# Sequence changes in a nanobody designed against an alpha amylase inhibitor

Target, the alpha amylase inhibitor from Amycolatopsis: MTTIWRWTAALAATLGAISLTTAAPAFAAETAKVAPAEAAPSCFSVRQWEDLKITGFRSYAEVKNNCSRAYRVRVIWKLDFDGSCKSVLPGTGFTEWRQGKMPSVDEIRLC

Starting nanobody (numbered sequentially, not by an antibody scheme): QVQLVESGGGLVQPGGSLRLSCAASGFTFGNYHMNWYRQVPGQGLEWVTSIFADGSTSYADSVKGRFTVSRDNPKSTVSLQMNSLKPEDTGVYYCMALDPWDTEPLHWGQGTQVTVSS

Predicted starting complex, target first:
Amino acid sequence: MTTIWRWTAALAATLGAISLTTAAPAFAAETAKVAPAEAAPSCFSVRQWEDLKITGFRSYAEVKNNCSRAYRVRVIWKLDFDGSCKSVLPGTGFTEWRQGKMPSVDEIRLC
Amino acid sequence: QVQLVESGGGLVQPGGSLRLSCAASGFTFGNYHMNWYRQVPGQGLEWVTSIFADGSTSYADSVKGRFTVSRDNPKSTVSLQMNSLKPEDTGVYYCMALDPWDTEPLHWGQGTQVTVSS
Repeated sequence: MTTIWRWTAALAATLGAISLTTAAPAFAAETAKVAPAEAAPSCFSVRQWEDLKITGFRSYAEVKNNCSRAYRVRVIWKLDFDGSCKSVLPGTGFTEWRQGKMPSVDEIRLC
Repeated sequence: QVQLVESGGGLVQPGGSLRLSCAASGFTFGNYHMNWYRQVPGQGLEWVTSIFADGSTSYADSVKGRFTVSRDNPKSTVSLQMNSLKPEDTGVYYCMALDPWDTEPLHWGQGTQVTVSS
């Protein structure tokens, strides 16, 4: 994938401003290419539970990387926002939660 | 302050055994995932094994069946029993603690040298 970037000098100031007229490399106004959605390898594991807090139920997901290499992954939730993309080292993991009893993990997806 | 102190390294012949220990302090040990990584000469840092807060374990393929990780939460220690050692197991072994809520290591130990040589 060829990354093209565009620098546009800000022609900002009207009071003694420096006019910046630079021949910036043109970025193609290109829609970000969405990589195919792939499930994380089967050596990832997920444990789910829910707990009642003063603010109501929370649904938890603990993700572990049992693989021998790092992956970038996100949690895909049913009935709530998906998680952010995280780099997860071998033998590490993370925990996310969503408000309520209805959210649950759909899958762990590569990103 | 968080401290992780590895011990038990040394020189051993191929086929021999060593037991590494990692003593932890400065955090609630039972809530953390514990890991062993190693720095092999001429290579980068390599994951060896994990023992998660819930007691479950995972191993790199190169050590599976030869190494056994365990934890003793009351003593805040993690141990690595290394059997059938090979020259390629030579390296500096590091203990690492990870908060289950974070993807960044909380702390790395100073390391202990393991040398497998005739």

All structures and effects on binding were computational predictions, not measurements.

## 1. Ser56Ile

When Ser56Ile was introduced into the starting design, which served as the first template, predicted binding was weakened. In the binder's CDR2, Ser56 had formed a hydrogen bond with target Lys64. Isoleucine replaced the hydroxyl with a branched hydrocarbon, possibly a poor neighbour for a charged amine, but no reliable complex emerged to show the cause.

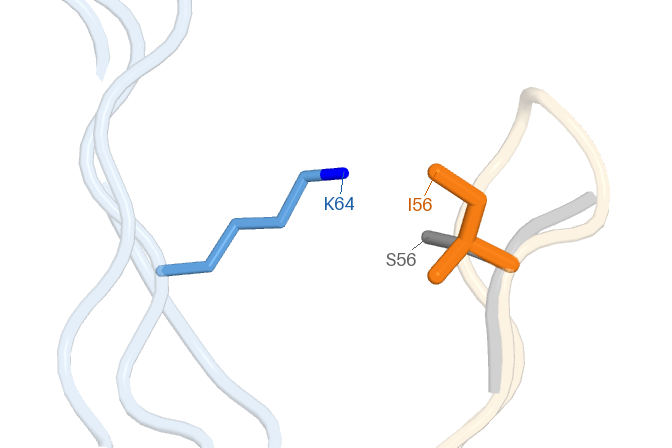
Ser56Ile beside target Lys64, overlaid on the template's pose, with the old side chain gray, the new one orange and the target blue. In every panel, a dashed line is a polar contact in that particular model; the text goes by what most predictions agree on, which may be fewer bonds.

## 2. Asn35Ser and Ser58Arg

The computed effect of Asn35Ser with Ser58Arg was unfavorable. Asn35 in CDR1 had rested against target Gly91 and hydrogen-bonded to its backbone, while Ser58 in CDR2 had touched target Asn66. The candidate could not be placed with confidence, and the effects of shortening one side chain and adding a long, charged one could not be separated.

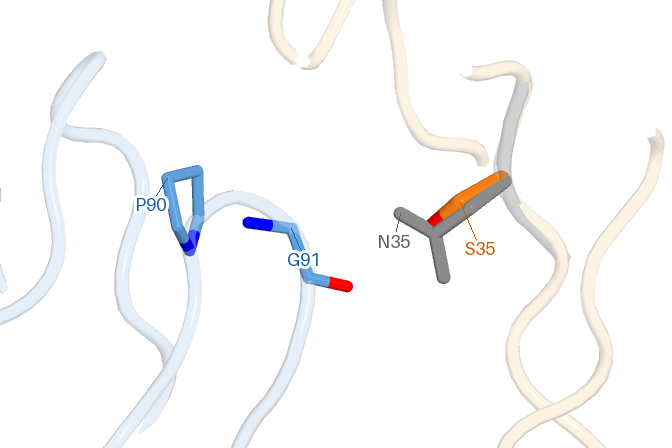
Asn35Ser near target Pro90 and Gly91, overlaid on the template's pose.

## 3. Phe52Tyr and Ser58Ile

Phe52Tyr and Ser58Ile, both in CDR2, seemed to leave predicted affinity about where it was. Phe52 had lain against target Lys64, Asn66 and Gly91. Tyrosine stayed on Lys64 and Gly91 and formed hydrogen bonds to Asn66 and the Asn65 backbone, while binder Ile58 reached Gly91 as well as Asn66. As the pose shifted, however, binder Asn35 lost target Gly91, and framework Trp47 lost target Cys67. Gains and losses may have cancelled, and the template was retained.

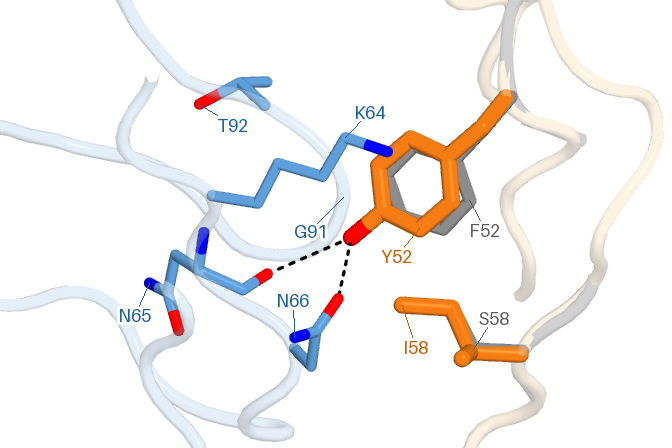
Phe52Tyr and Ser58Ile near target Lys64, Asn65, Asn66 and Gly91, with the template overlaid on the new pose.

## 4. Trp101Gln

The Trp101Gln candidate was expected to bind more weakly than the template. In CDR3, Trp101 had packed against Tyr60, Thr95 and Trp97 on the target's strands. With glutamine there, the binding mode became uncertain. A flexible polar amide was presumably a poor substitute for a broad indole on this partly aromatic surface.

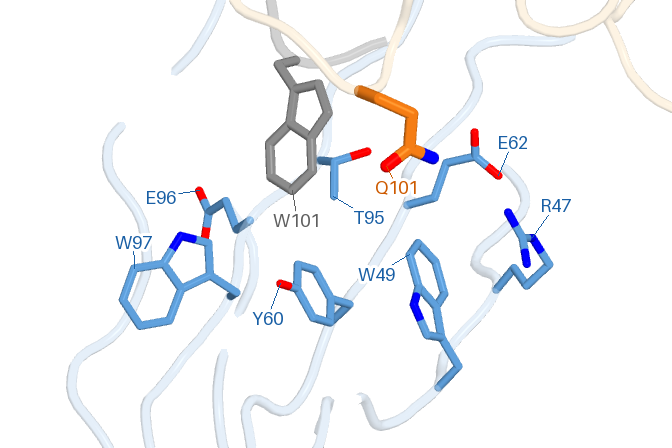
Trp101Gln among target residues including Tyr60, Thr95 and Trp97.

## 5. Ser58Thr

The next change was Ser58Thr, which lowered modelled affinity relative to the template. Binder Ser58 had contacted target Asn66, and threonine preserved the hydroxyl while adding only a methyl group. Even so, no dependable pose was obtained. The contacts did not explain this, particularly as the similarly branched isoleucine had been tolerated alongside Phe52Tyr.

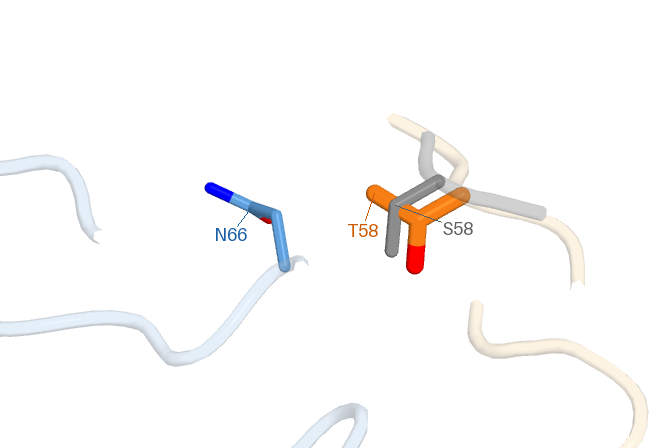
Ser58Thr beside target Asn66.

## 6. Phe52Leu

Introducing Phe52Leu into the template weakened predicted binding. The binder's phenyl ring had spanned target Lys64, Asn66 and Gly91, whereas the leucine candidate had no well-defined placement. Leucine is hydrophobic but smaller and not planar, which suggested that a flat ring suited the exposed backbone around the target's glycine.

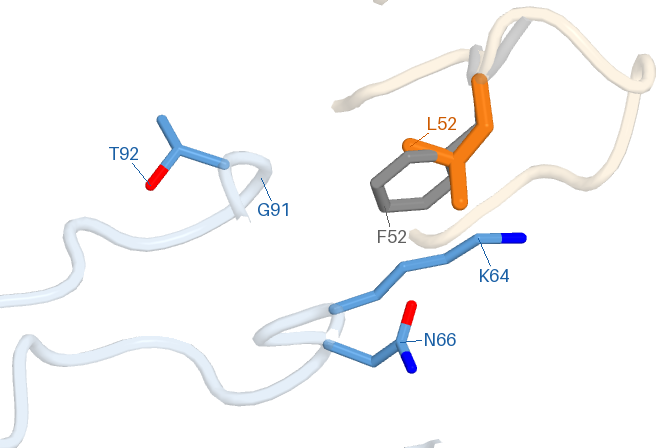
Phe52Leu near target Lys64, Asn66, Gly91 and Thr92, overlaid on the template's pose.

## 7. Ser50Met

Ser50Met had an unfavorable predicted effect on binding. Ser50 in CDR2 had sat directly against target Gly91, hydrogen-bonded to its backbone. Methionine lacked the hydroxyl and was probably too long for so close an approach, although the modelled complex was too uncertain to confirm crowding.

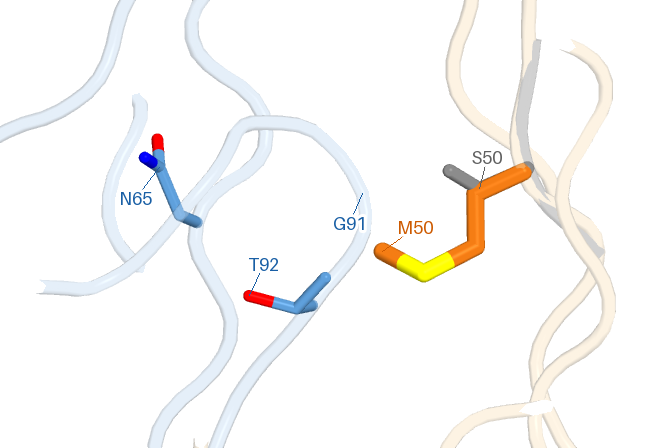
Ser50Met near target Asn65, Gly91 and Thr92, overlaid on the template's pose.

## 8. Ser50Arg

Ser50Arg appeared to leave computed affinity lower than the template's. The serine's close fit against target Gly91 again gave way to an unreliable pose. Because a nonpolar and a charged replacement both fared poorly, their shared length was the likelier cause.

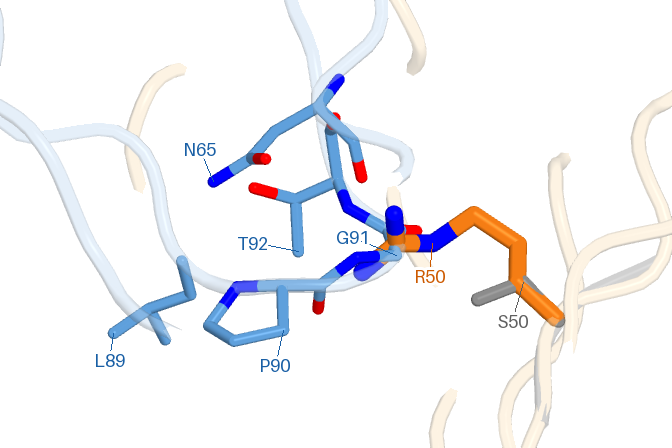
Ser50Arg near target Asn65 and Leu89 to Thr92, overlaid on the template's pose.

## 9. Phe52Met

With Phe52Met, the nanobody was expected to hold the target more weakly than the template did. No convincing arrangement replaced the ring's contacts with target Lys64, Asn66 and Gly91. Flexible methionine fell short as leucine had, supporting the inference that hydrophobicity alone was insufficient at binder position 52.

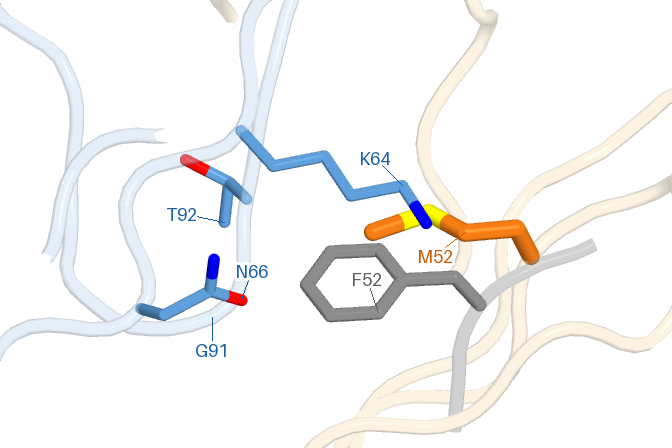
Phe52Met near target Lys64, Asn66, Gly91 and Thr92.

## 10. Phe52Trp and Met96Leu

This candidate combined Phe52Trp with Met96Leu, and its predicted affinity was raised. Trp52 retained the contacts with target Lys64, Asn66 and Gly91, extended to Asn65 and Thr92, and hydrogen-bonded to Asn66. In CDR3, Met96 had only grazed target Thr92, and leucine made no persistent contact.

The pose shifted, bringing binder Trp101 against target Trp49. Binder Trp47, Ser56 and Thr103 lost their respective interactions with target Gly91, Lys64 and Lys86. The indole, with its larger face and hydrogen-bond donor, was a plausible source of the gain, but neither change was tested alone. Both were carried into the new template.

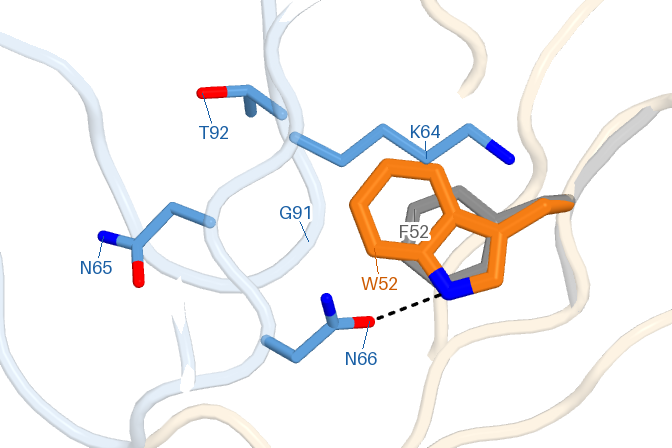
Phe52Trp near target Lys64 to Asn66, Gly91 and Thr92, with the earlier binder overlaid on the new pose.

## 11. Pro105Leu

When Pro105Leu was introduced, modelled binding was essentially unchanged. Pro105 in CDR3 had merely brushed target Ile4, and leucine found no lasting partner, although binder Thr103 gained contact with target Phe94. The position appeared peripheral, and the change was not kept.

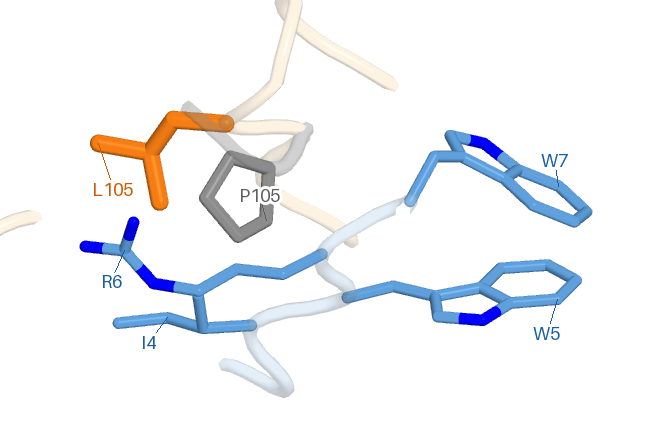
Pro105Leu near target Ile4, Trp5, Arg6 and Trp7.

## 12. Trp52Leu and Leu106Phe

The predicted effect of Trp52Leu with Leu106Phe was strongly unfavorable. Binder Trp52 had covered target Lys64 to Asn66, Gly91 and Thr92, with a hydrogen bond to Asn66, and Leu106 in CDR3 had also leaned on Thr92. The candidate yielded no trustworthy complex. Loss of the ring was a likely contributor, given the result for Phe52Leu, but the bulkier residue at 106 may have added to the cost.

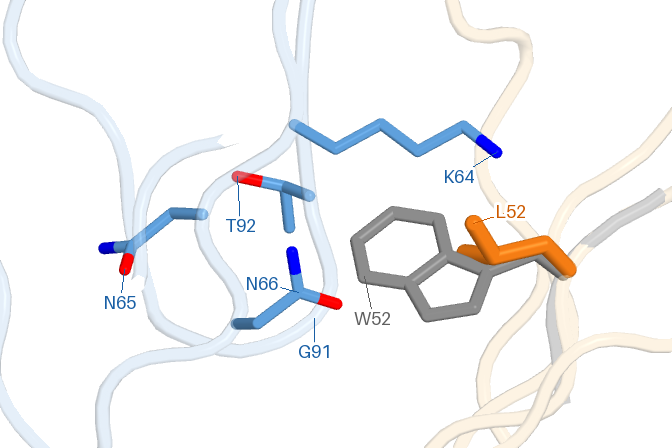
Trp52Leu near target Lys64 to Asn66, Gly91 and Thr92, overlaid on the template's pose.

## 13. Asn35Gly

Asn35Gly seemed to leave predicted affinity far higher than the template's. Binder Asn35 had touched target Gly91 and hydrogen-bonded to its backbone, whereas glycine made no stable contact. In the shifted pose, framework Trp47 gained packing against target Asn66 and Gly91, and binder Ser50 gained a hydrogen bond to the Gly91 backbone. Binder Trp52 gave up its interactions with target Asn65 and Asn66.

Removing the side chain may have let the target's surface around Gly91 settle against neighbouring binder residues, a fit worth more than the lost bonds. Gly35 joined Trp52 and Leu96 in the template.

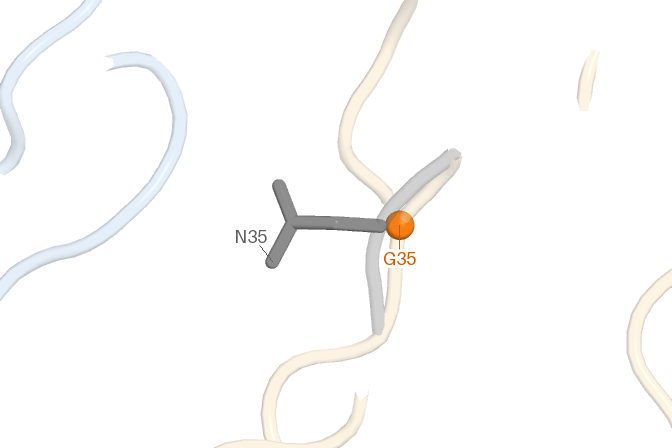
Asn35Gly, with the earlier binder overlaid on the new pose and no target residue near enough to be drawn.

## 14. Trp101Ser

The Trp101Ser candidate was expected to bind less tightly than the template. Binder Trp101 had rested on target Tyr60 and Thr95; serine maintained no contact, and the pose moved. As with glutamine, a smaller polar residue apparently could not replace the indole's packing surface.

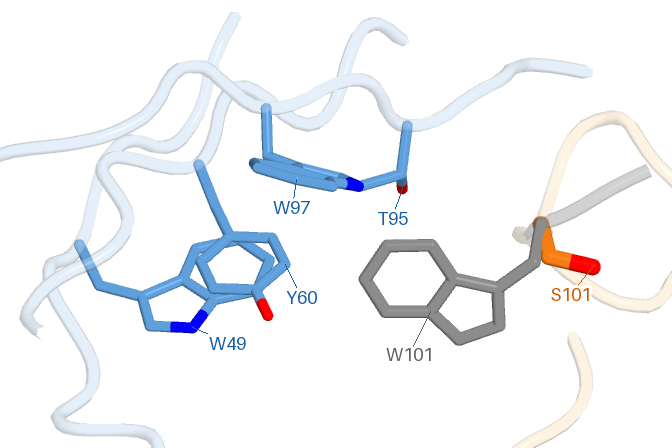
Trp101Ser near target Trp49, Tyr60, Thr95 and Trp97.

## 15. Leu98Pro and Leu106Gln

Leu98Pro and Leu106Gln were made together in CDR3, and computed affinity fell far below the template's. Leu98 had packed against target Thr92 and Gly93, but proline scarcely reached Thr92. Leu106 had lightly touched target Leu89, and glutamine held no regular contact. The pose shifted, and the backbone-to-backbone hydrogen bond between binder Pro100 and target Thr95 disappeared. The new proline may have distorted the loop by restricting its backbone, although its effect was not isolated.

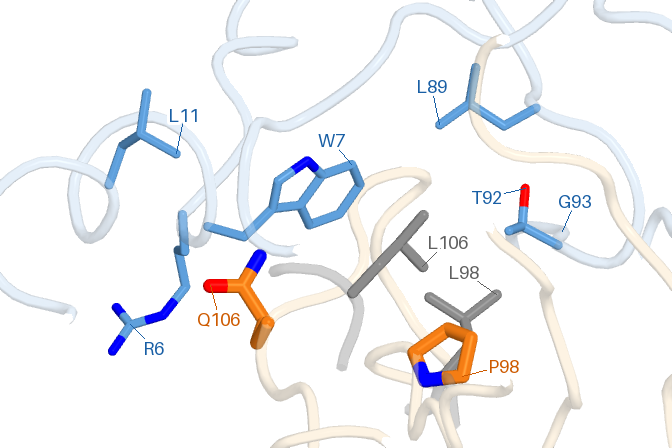
Leu98Pro and Leu106Gln with target residues including Leu89, Thr92 and Gly93.

## 16. Leu98Val

When Leu98Val was introduced into the template, predicted binding improved. Valine kept leucine's contact with target Thr92 but not that with Gly93. As the pose adjusted, binder Trp52 regained its hydrogen bond to target Asn66, and binder Pro100 and Leu106 packed against target Phe94 and Thr92, respectively. In exchange, binder Asp54 lost a salt bridge to target Arg47, Ser56 its hydrogen bond to target Lys64, and Thr103 its contact with target Phe94. A shorter hydrophobic side chain may have allowed CDR3 to seat better along the target strand. The change was kept.

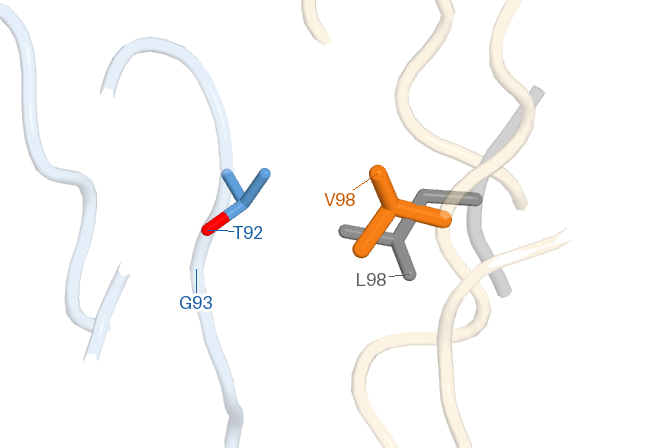
Leu98Val beside target Thr92 and Gly93.

## The final design and what the predictions favored

The best design overall carried Asn35Gly, Phe52Trp, Met96Leu and Leu98Val. It had a confidently modelled interface and was predicted to bind far better than the starting nanobody.

Final sequence: QVQLVESGGGLVQPGGSLRLSCAASGFTFGNYHMGWYRQVPGQGLEWVTSIWADGSTSYADSVKGRFTVSRDNPKSTVSLQMNSLKPEDTGVYYCLAVDPWDTEPLHWGQGTQVTVSS

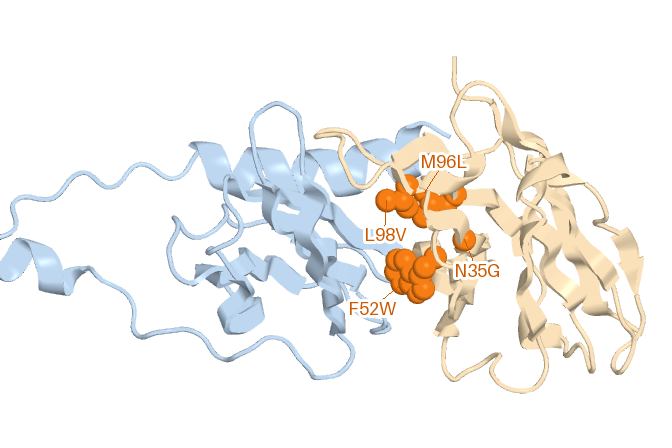
The whole final complex, with the target pale blue, the binder pale orange and the side chains that differ from the start as orange spheres.

The predictions favored small binder residues facing target Gly91, flanked by large aromatic ones. Glycine was preferred to asparagine at 35, and serine to long side chains at 50. Position 52 called for an aromatic ring, with tryptophan in the best design bridging the target segments Lys64 to Asn66 and Gly91 to Thr92. In CDR3, the predictions favored compact, hydrophobic valine at 98 against target Thr92, and tryptophan at 101 against target Tyr60 and Thr95.

Several binder residues supported the final interface but were never varied. Tyr37 and Pro100 hydrogen-bonded to the target backbone at Pro90 and Thr95, respectively; Trp47 covered the target loops around Cys67 and Pro90; and Asp54 formed a salt bridge with target Lys64, despite the like charge of nearby Glu62. Binder Leu106, varied only alongside other changes, packed against target Leu89 and Thr92.

The predictions argued against long side chains at binder position 50, leucine or methionine at 52, smaller polar residues at 101, isoleucine at 56 and threonine at 58. Proline at 98 was also suspect, though it was tested only together with Leu106Gln.